# Reviewing a minibinder against a DUF1854 protein

The binder covers a surface of loops and strands on a DUF1854 domain-containing protein from Bacillales. Exposed aromatic, isoleucine and proline side chains form a hydrophobic patch, bordered by arginine, serine and glutamate. All structures here are computed, so every effect on binding is a prediction rather than a measurement.

Target sequence: MSDPISVSGQSNAKDKDKDPYEINIFEPGAISFSRSQGGVFQGVVEGKVYEELILFRIFPFQYNTQYISVRNSKSEEIGVIRDIDQLDEESRGEVDKELQLRYFLPVVTRIDSIKQKADMWIWELQTNLGQTRIVMRNLHEHMQYPSLHRIILTDVNGKRCEIRDYSTLDAQSRNKLKDVL

Starting binder: MMGPEEIFKRIKELFENAKDEEDYERALKEVDELISTIEDPQYRKRAERIKREHMEKMREARRR

Modelled complex:
């Protein structure tokens, strides 16, 4: 009963290193989502209860509703939602809220201050949706440059906002950016 | 457009259909273009692993 070739065919289907080709695409009826009283996104996935789930768009710039990775609290993928339009109405609503929170990008209109206090960088910003504060421990890891003059800022808690084109900001805002670019 | 399972399958097909060095070079270029469409870091890492595994298989086949 020993066969050395069977090592490549390991039966550990849920291990993250088992088979890079294997993607668990959920059947529409196999998943449901809800939000706890404390606001934590949770769900029942293939009969198993998860008290915290995390959602990621595999193609965040290309697809709004398709190919949503569902991950546990350790960011390990449980499977993929082919299209959230196939979910029941309550589940779709909670998924929409979660994706809107993660991929919601208020647009920065003015930079009021950028200050370093102890081991943190604190940005005070005006956006099209009001004033906001972004806190970072490391500028490098919290600033992404998706295209020329576009900056995505992410704070330590995952709150995000966007400088759509920093060359169009007022002179004082541009000067503050020079100090941290 | 292609979902992630279709991208992985296409990477496999590009390498497996390569019959000579010229095909292999073309396959590598197309694979890199496919991987560039994946924005999620975990999925990009998986696609890169698939690429590396096929490149190693091709190197071993050439040694024979």
């Amino acid at each position: 009963m020993s066969d050395p070739i069977s090592v490549s065919g390991q039966s550990n289907a849920k291990d993250k290193d088992k088979d890079p080709y294997e993607i668990n695409i959920f059947e529409p009826g196999a998943i449901s989502f809800s939000r706890s009283q404390g606001g934590v996104f949770q769900g029942v996935v293939e009969g198993k209860v998860y008290e915290e789930l995390i959602l990621f768009r595999i193609f965040p710039f290309q697809y709004n509703t398709q190919y949503i990775s569902v991950r546990n609290s350790k960011s390990e993928e449980i499977g993929v939602i082919r299209d959230i339009d196939q979910l029941d109405e309550e589940s779709r609503g909670e998924v929409d809220k979660e994706l809107q929170l993660r991929y919601f990008l208020p647009v920065v209109t003015r930079i009021d201050s950028i200050k370093q206090k102890a081991d943190m960088w604190i940005w005070e910003l005006q956006t099209n949706l009001g004033q906001t504060r972004i806190v970072m421990r490391n500028l490098h890891e919290h600033m992404q440059y998706p295209s020329l003059h576009r900056i995505i800022l992410t704070d330590v808690n995952g709150k995000r906002c966007e400088i759509r084109d920093y060359s169009t900001l007022d002179a004082q805002s541009r000067n503050k950016l020079k100090d941290v670019l | 457009m292609m979902g992630p399972e279709e991208i992985f399958k296409r990477i496999k097909e590009l390498f497996e259909n390569a019959k000579d060095e010229e095909d292999y070079e073309r396959a590598l270029k197309e694979v890199d273009e496919l991987i560039s469409t994946i924005e999620d870091p975990q999925y990009r890492k998986r696609a890169e692993r698939i690429k590396r595994e096929h490149m190693e298989k091709m190197r071993e086949a050439r040694r024979r």

The 64-residue binder meets this surface mainly through helix 1, helix 3 and the loop leading into helix 3. Each variant is made from the parent, the best design so far, and compared with it. Residues belong to the binder unless identified as the target's.

## Gly3Lys and Phe8Met

Gly3 grazes target Phe59 and Tyr67, while Phe8 in helix 1 rests against target Pro20, Tyr21 and Ile23. The variant is predicted to bind far worse and is dropped. No reliable bound arrangement emerges. Flexible methionine may replace the aromatic ring poorly, or lysine may crowd the start of the helix.

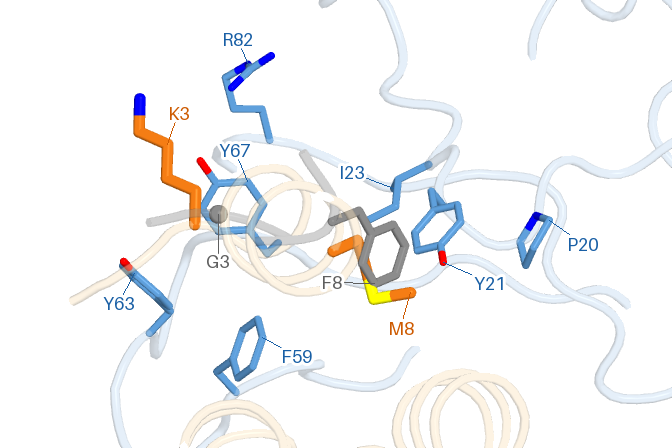
Phe8Met and Gly3Lys, with old side chains gray and new ones orange, beside target Pro20, Tyr21, Ile23, Phe59 and Tyr67 in blue. In every panel, a dashed line is a polar contact in that particular model; only those that persist from model to model count as bonds in the text.

## Phe8Tyr and Asp40Tyr

Phe8 sits on the hydrophobic patch. Loop residue Asp40 forms a backbone-to-backbone hydrogen bond with target Ile58 and a salt bridge with target Arg71. These mutations are predicted to diminish binding sharply, so the parent stays. The binder's placement becomes uncertain. Losing the charge pair is a plausible cause, though the added hydroxyl at position 8 may contribute.

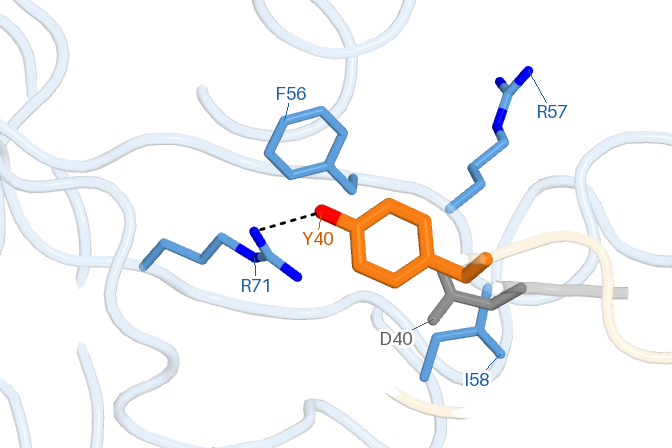
Asp40Tyr beside target Phe56, Arg57, Ile58 and Arg71.

## Asp40Glu and Ile50Met

Asp40 links the loop to target Ile58 and Arg71, and Ile50 in helix 3 lies against target Pro20 and Tyr21. This variant is predicted to bind better and becomes the parent.

Glu40 keeps the salt bridge but lacks the backbone bond in this model, and Met50 retains only target Tyr21. That tyrosine gains contacts with Arg46 and Glu53 while losing Lys12 and His54. Conserved charge and hydrophobicity probably make the mutations tolerable, but the contacts do not clearly explain the gain.

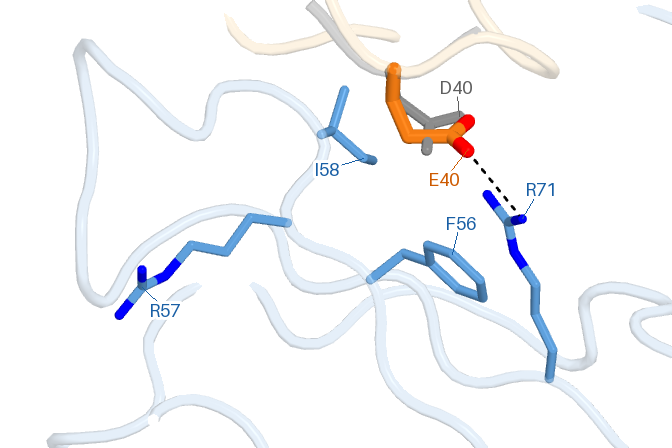
Asp40Glu near target Ile58 and Arg71, with the old binder laid onto the new pose.

## Pro4Ser and Arg49Tyr

Pro4 begins helix 1, nestled among target Ile23, Ile58, Phe59 and Tyr67. Arg49 in helix 3 only brushes target Tyr21. The pair is predicted to diminish binding greatly and is set aside. No dependable complex is modelled, perhaps because small, polar serine cannot fill the hydrophobic space that proline occupies.

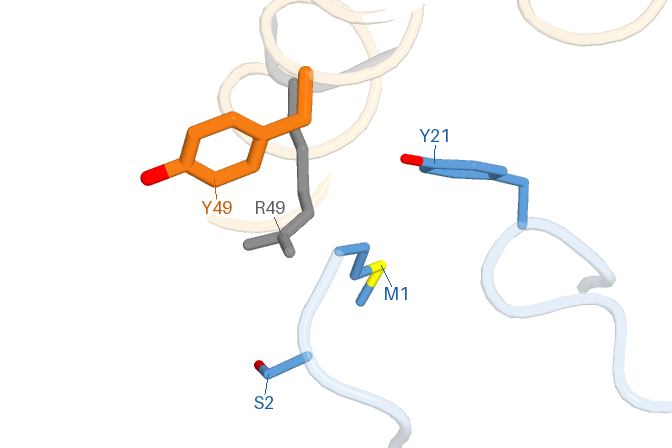
Arg49Tyr near target Met1, Ser2 and Tyr21, with the variant laid onto the parent's pose.

## Glu39Asp and Tyr43Trp

Loop residue Glu39 contacts target Pro60 and Phe61, hydrogen bonding to the latter's backbone. Tyr43 in helix 3 lies against target Ile23, Ile58 and Glu77 and hydrogen bonds to that glutamate. Predicted binding is about unchanged, and the parent is retained.

Asp39 keeps the packing without the hydrogen bond, while Trp43 reproduces tyrosine's contacts. Either aromatic residue seems able to cover the isoleucines while donating a hydrogen bond.

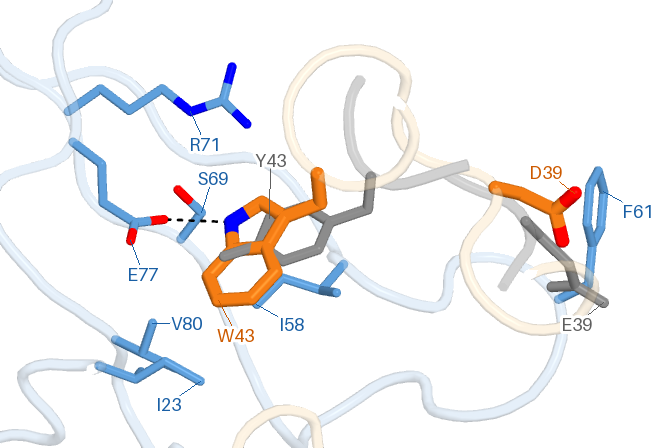
Tyr43Trp and Glu39Asp with target Ile23, Ile58, Phe61 and Glu77.

## Ile38Tyr and Glu40Tyr

In the loop, Ile38 lightly touches target Phe59, and Glu40 contacts target Ile58 and pairs with target Arg71. The variant is predicted to bind much worse and is discarded. Its docking is unresolved. Tyrosine again removes the acid at position 40, a likely liability, although extra bulk at position 38 could also distort the loop.

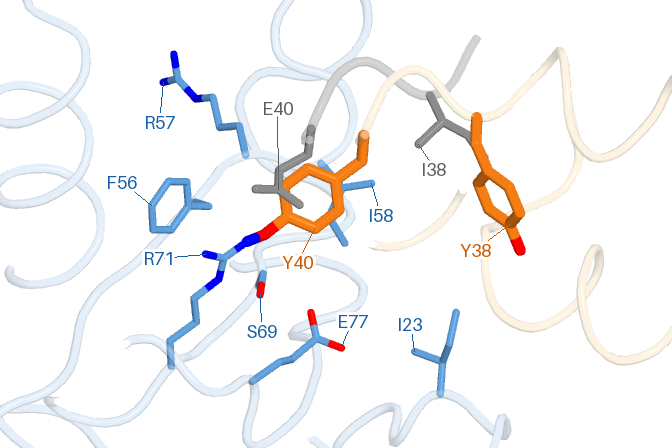
Glu40Tyr and Ile38Tyr with target Phe56, Arg57, Ile58 and Arg71.

## Met2Phe and Arg49Tyr

Both original residues are peripheral: Met2 skims target Phe59, and Arg49 skims target Tyr21. The mutations are predicted to diminish binding and are not kept.

Phe2 makes a backbone hydrogen bond to target Tyr63. Tyr49 still hardly reaches target Tyr21, and Arg46 stops packing against that ring. Since a defined complex survives with Tyr49 here, Pro4Ser looks the likelier cause of the larger loss earlier.

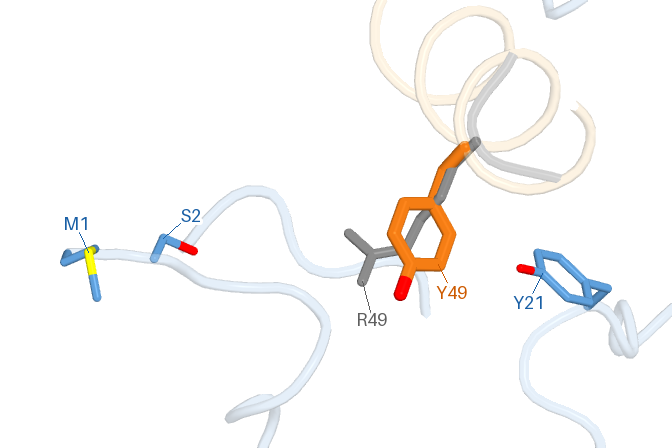
Arg49Tyr alongside target Met1, Ser2 and Tyr21.

## Gly3Asp and Arg49Trp

Gly3 makes glancing contact with target Phe59 and Tyr67, as Arg49 does with target Tyr21. This variant is predicted to bind far worse, leaving the parent in place. There is no trustworthy pose to inspect. Position 3 may have little room for a side chain, but bulky tryptophan could share responsibility.

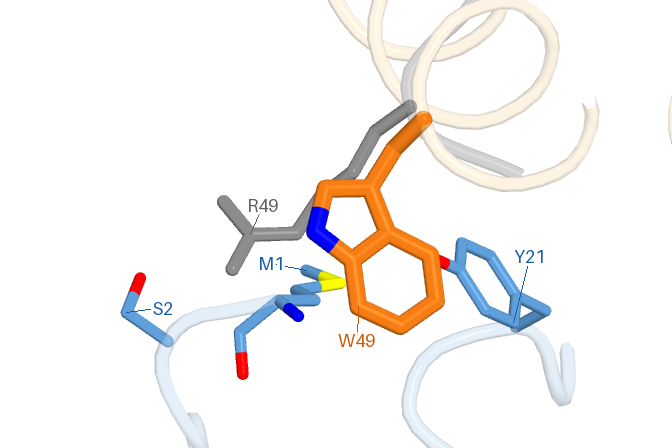
Arg49Trp near target Met1, Ser2 and Tyr21, with the variant superimposed on the parent's pose.

## Glu39Tyr, Met50Arg and Glu53Gln

Glu39 meets target Pro60 and Phe61. In helix 3, Met50 leans on target Tyr21 and Glu53 hydrogen bonds to it. Together the mutations are predicted to diminish binding severely, and none is kept. The binder finds no convincing placement. Putting a charge at hydrophobic position 50 is one possible reason, inseparable here from the other changes.

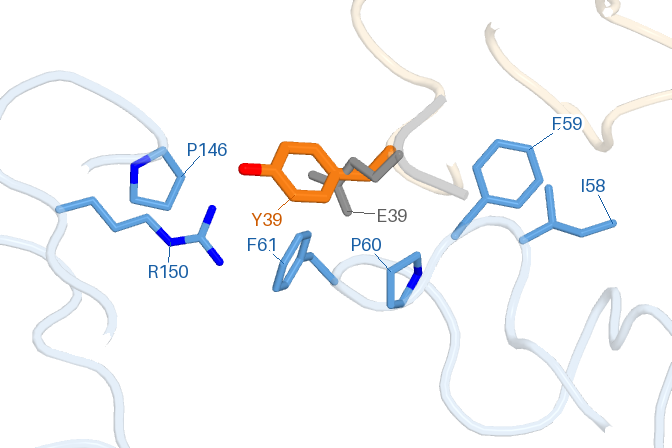
Glu39Tyr with target Ile58, Phe59, Pro60 and Phe61.

## Glu39Leu and His54Asn

Glu39 lies against target Pro60 and Phe61, whereas His54 in helix 3 has no persistent target contact in this parent. The pair is predicted to boost binding, and both mutations carry forward.

Leu39 keeps the packing and gives up the hydrogen bond to target Phe61, while Asn54 finds no stable partner. Leucine plausibly suits this nonpolar surface because it avoids the cost of stripping water from a carboxylate, though its effect is not isolated.

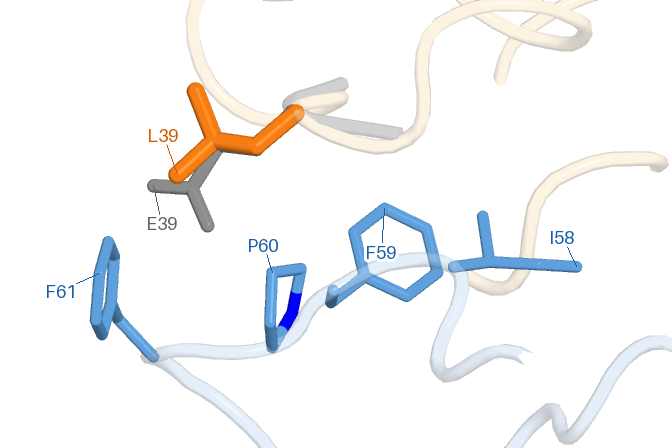
Glu39Leu with target Ile58, Phe59, Pro60 and Phe61.

## Gly3Tyr, Thr37Ser and Glu53Tyr

Gly3 brushes target Phe59 and Tyr67, Thr37 in helix 2 grazes target Phe59 and Gln62, and Glu53 hydrogen bonds to target Tyr21. The variant is predicted to bind much worse and is dropped. Its contacts cannot be assigned reliably. Lysine, aspartate and tyrosine at position 3 all accompany large losses, suggesting a need for glycine's size or flexibility, although none is tested alone.

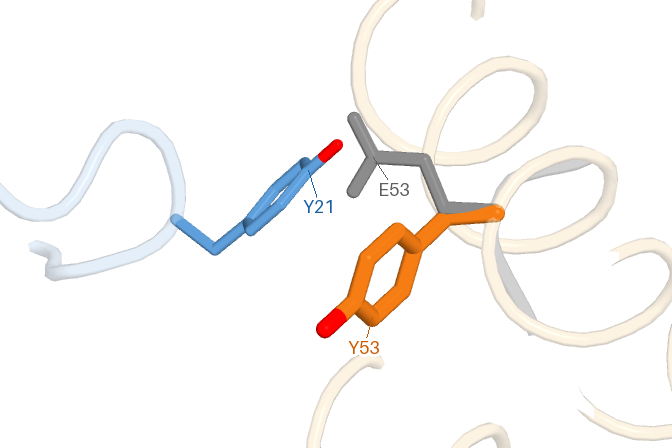
Glu53Tyr beside target Tyr21, with the variant laid onto the parent's pose.

## Glu40Asp, Met50Ile and Met58Phe

In this parent, Glu40 lies along target Phe56, Arg57 and Ile58, with a backbone bond to the isoleucine and a salt bridge to target Arg71. Met50 packs against and hydrogen bonds to target Tyr21. Met58, late in helix 3, makes no lasting target contact. The variant is predicted to bind better and takes over as parent.

Asp40 preserves both polar links, Ile50 covers target Pro20 and Tyr21 again, and Met1 gains target Phe59 and Asn64, while Leu39 loses target Phe61. Phe58 stays off the interface and might help the binder's own packing. Because two of these mutations undo an earlier favorable pair, the gain may reflect Phe58 or the changed sequence background.

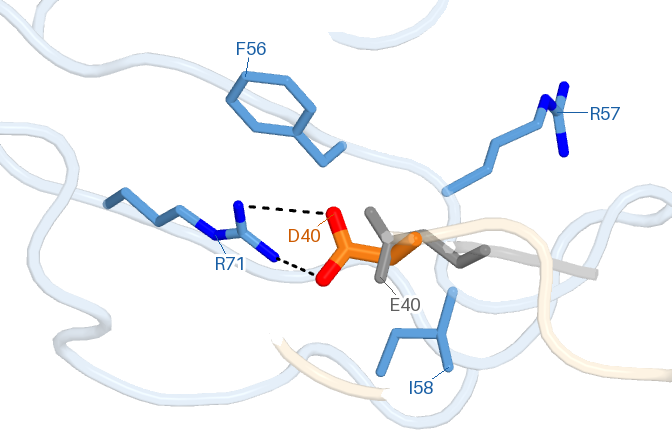
Glu40Asp beside target Phe56, Arg57, Ile58 and Arg71.

## Gln42Phe and Asn54Arg

Gln42 in helix 3 rests on target Arg71 and hydrogen bonds to the backbone and side chain of target Ser75. Asn54 now hydrogen bonds to target Tyr21. The mutations are predicted to diminish binding markedly, so the parent stands.

Phe42 contacts target Arg71 and Glu77 but cannot replace glutamine's hydrogen bonds, and Arg54 has no steady partner. Lost polar contacts at either site could account for the decline.

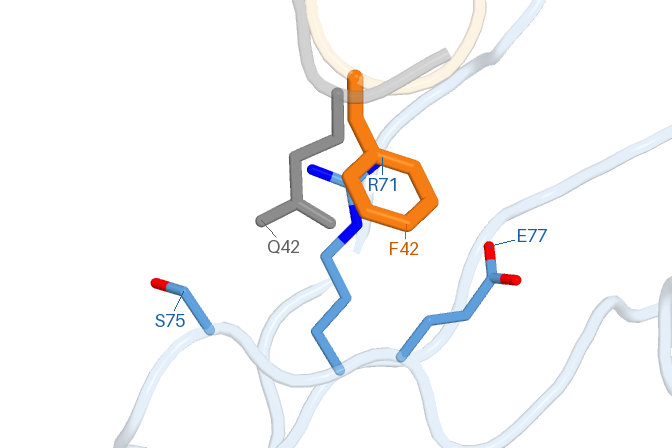
Gln42Phe with target Arg71, Ser75 and Glu77.

## Ile38Phe, Asp40Tyr and Arg46His

Ile38 skims target Ile58 and Phe59, and Asp40 holds target Ile58 and Arg71. Arg46 in helix 3 hydrogen bonds to the backbone of target Pro20 and Glu22 and pairs with target Glu77. This variant is predicted to bind far worse and is discarded.

The binder shifts, placing Phe38 on target Phe59, Tyr40 on target Phe56 and Pro60, and His46 on target Tyr21. The new ring contacts apparently cannot compensate for the missing salt bridges and hydrogen bonds.

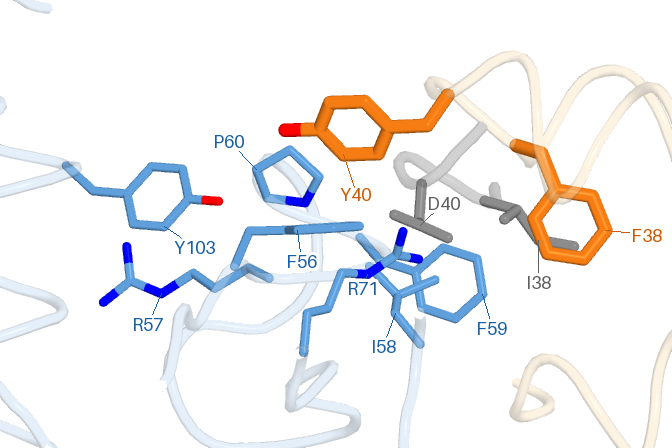
Asp40Tyr and Ile38Phe among target Phe56, Ile58, Phe59, Pro60 and Arg71.

## Pro4Phe, Glu5Leu and Asn54Arg

Pro4 fits among target Ile23, Ile58, Phe59 and Tyr67, neighboring Glu5 touches target Ile23, and Asn54 bonds to target Tyr21. The combination is predicted to diminish binding greatly and is not adopted. No clear binding mode remains. Phenylalanine may be too large for proline's niche, although Asn54Arg also appears in another large loss.

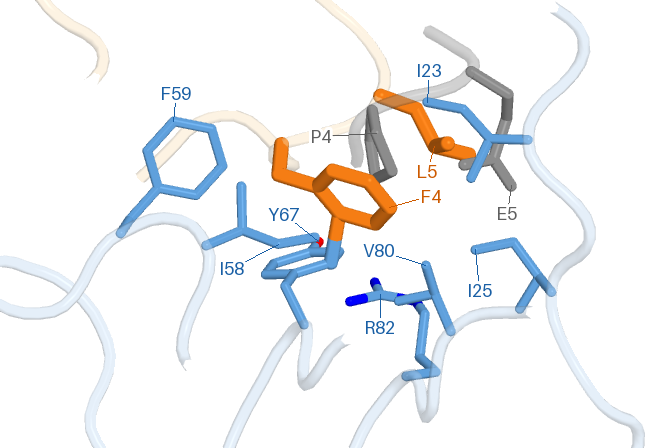
Pro4Phe and Glu5Leu with target Ile23, Ile25, Ile58, Phe59 and Tyr67.

## The resulting design

The best design overall is: MMGPEEIFKRIKELFENAKDEEDYERALKEVDELISTILDPQYRKRAERIKRENMEKFREARRR

It is predicted to bind far better than the starting binder. It carries Glu39Leu, His54Asn and Met58Phe, with Asp40 and Ile50 restored.

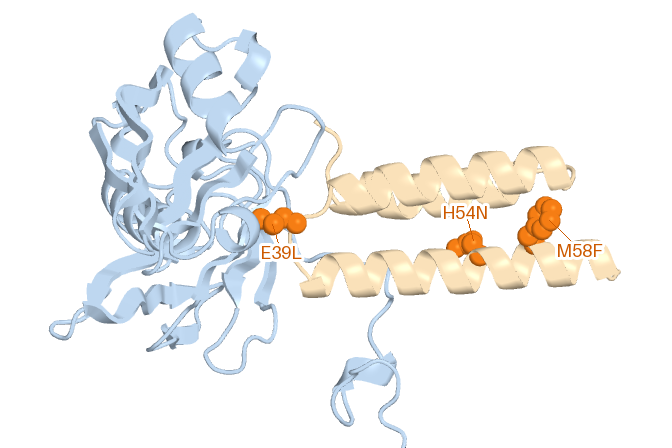
The final complex, with the target pale blue, the binder pale orange and side chains that differ from the start as orange spheres.

## What this target wants

The predictions favor closely fitted hydrophobic side chains: Pro4 near target Phe59 and Tyr67, Phe8 and Ile50 around target Tyr21, and Leu39 against target Phe59 and Pro60. Methionine also appears acceptable at position 50. Position 43 suits an aromatic hydrogen bond donor, tyrosine or tryptophan, spanning target Ile23, Ile58 and Glu77.

At the polar border, they favor aspartate or glutamate at position 40 for target Arg71, Gln42 for target Ser75, and Arg46 for target Glu77 and the nearby loop backbone.

Because every variant combines mutations, these preferences remain inferences. The predictions argue against replacing Gly3 or Pro4, charging position 50, adding an aromatic ring at position 49, or trading the polar contacts at positions 40, 42 and 46 for ring packing.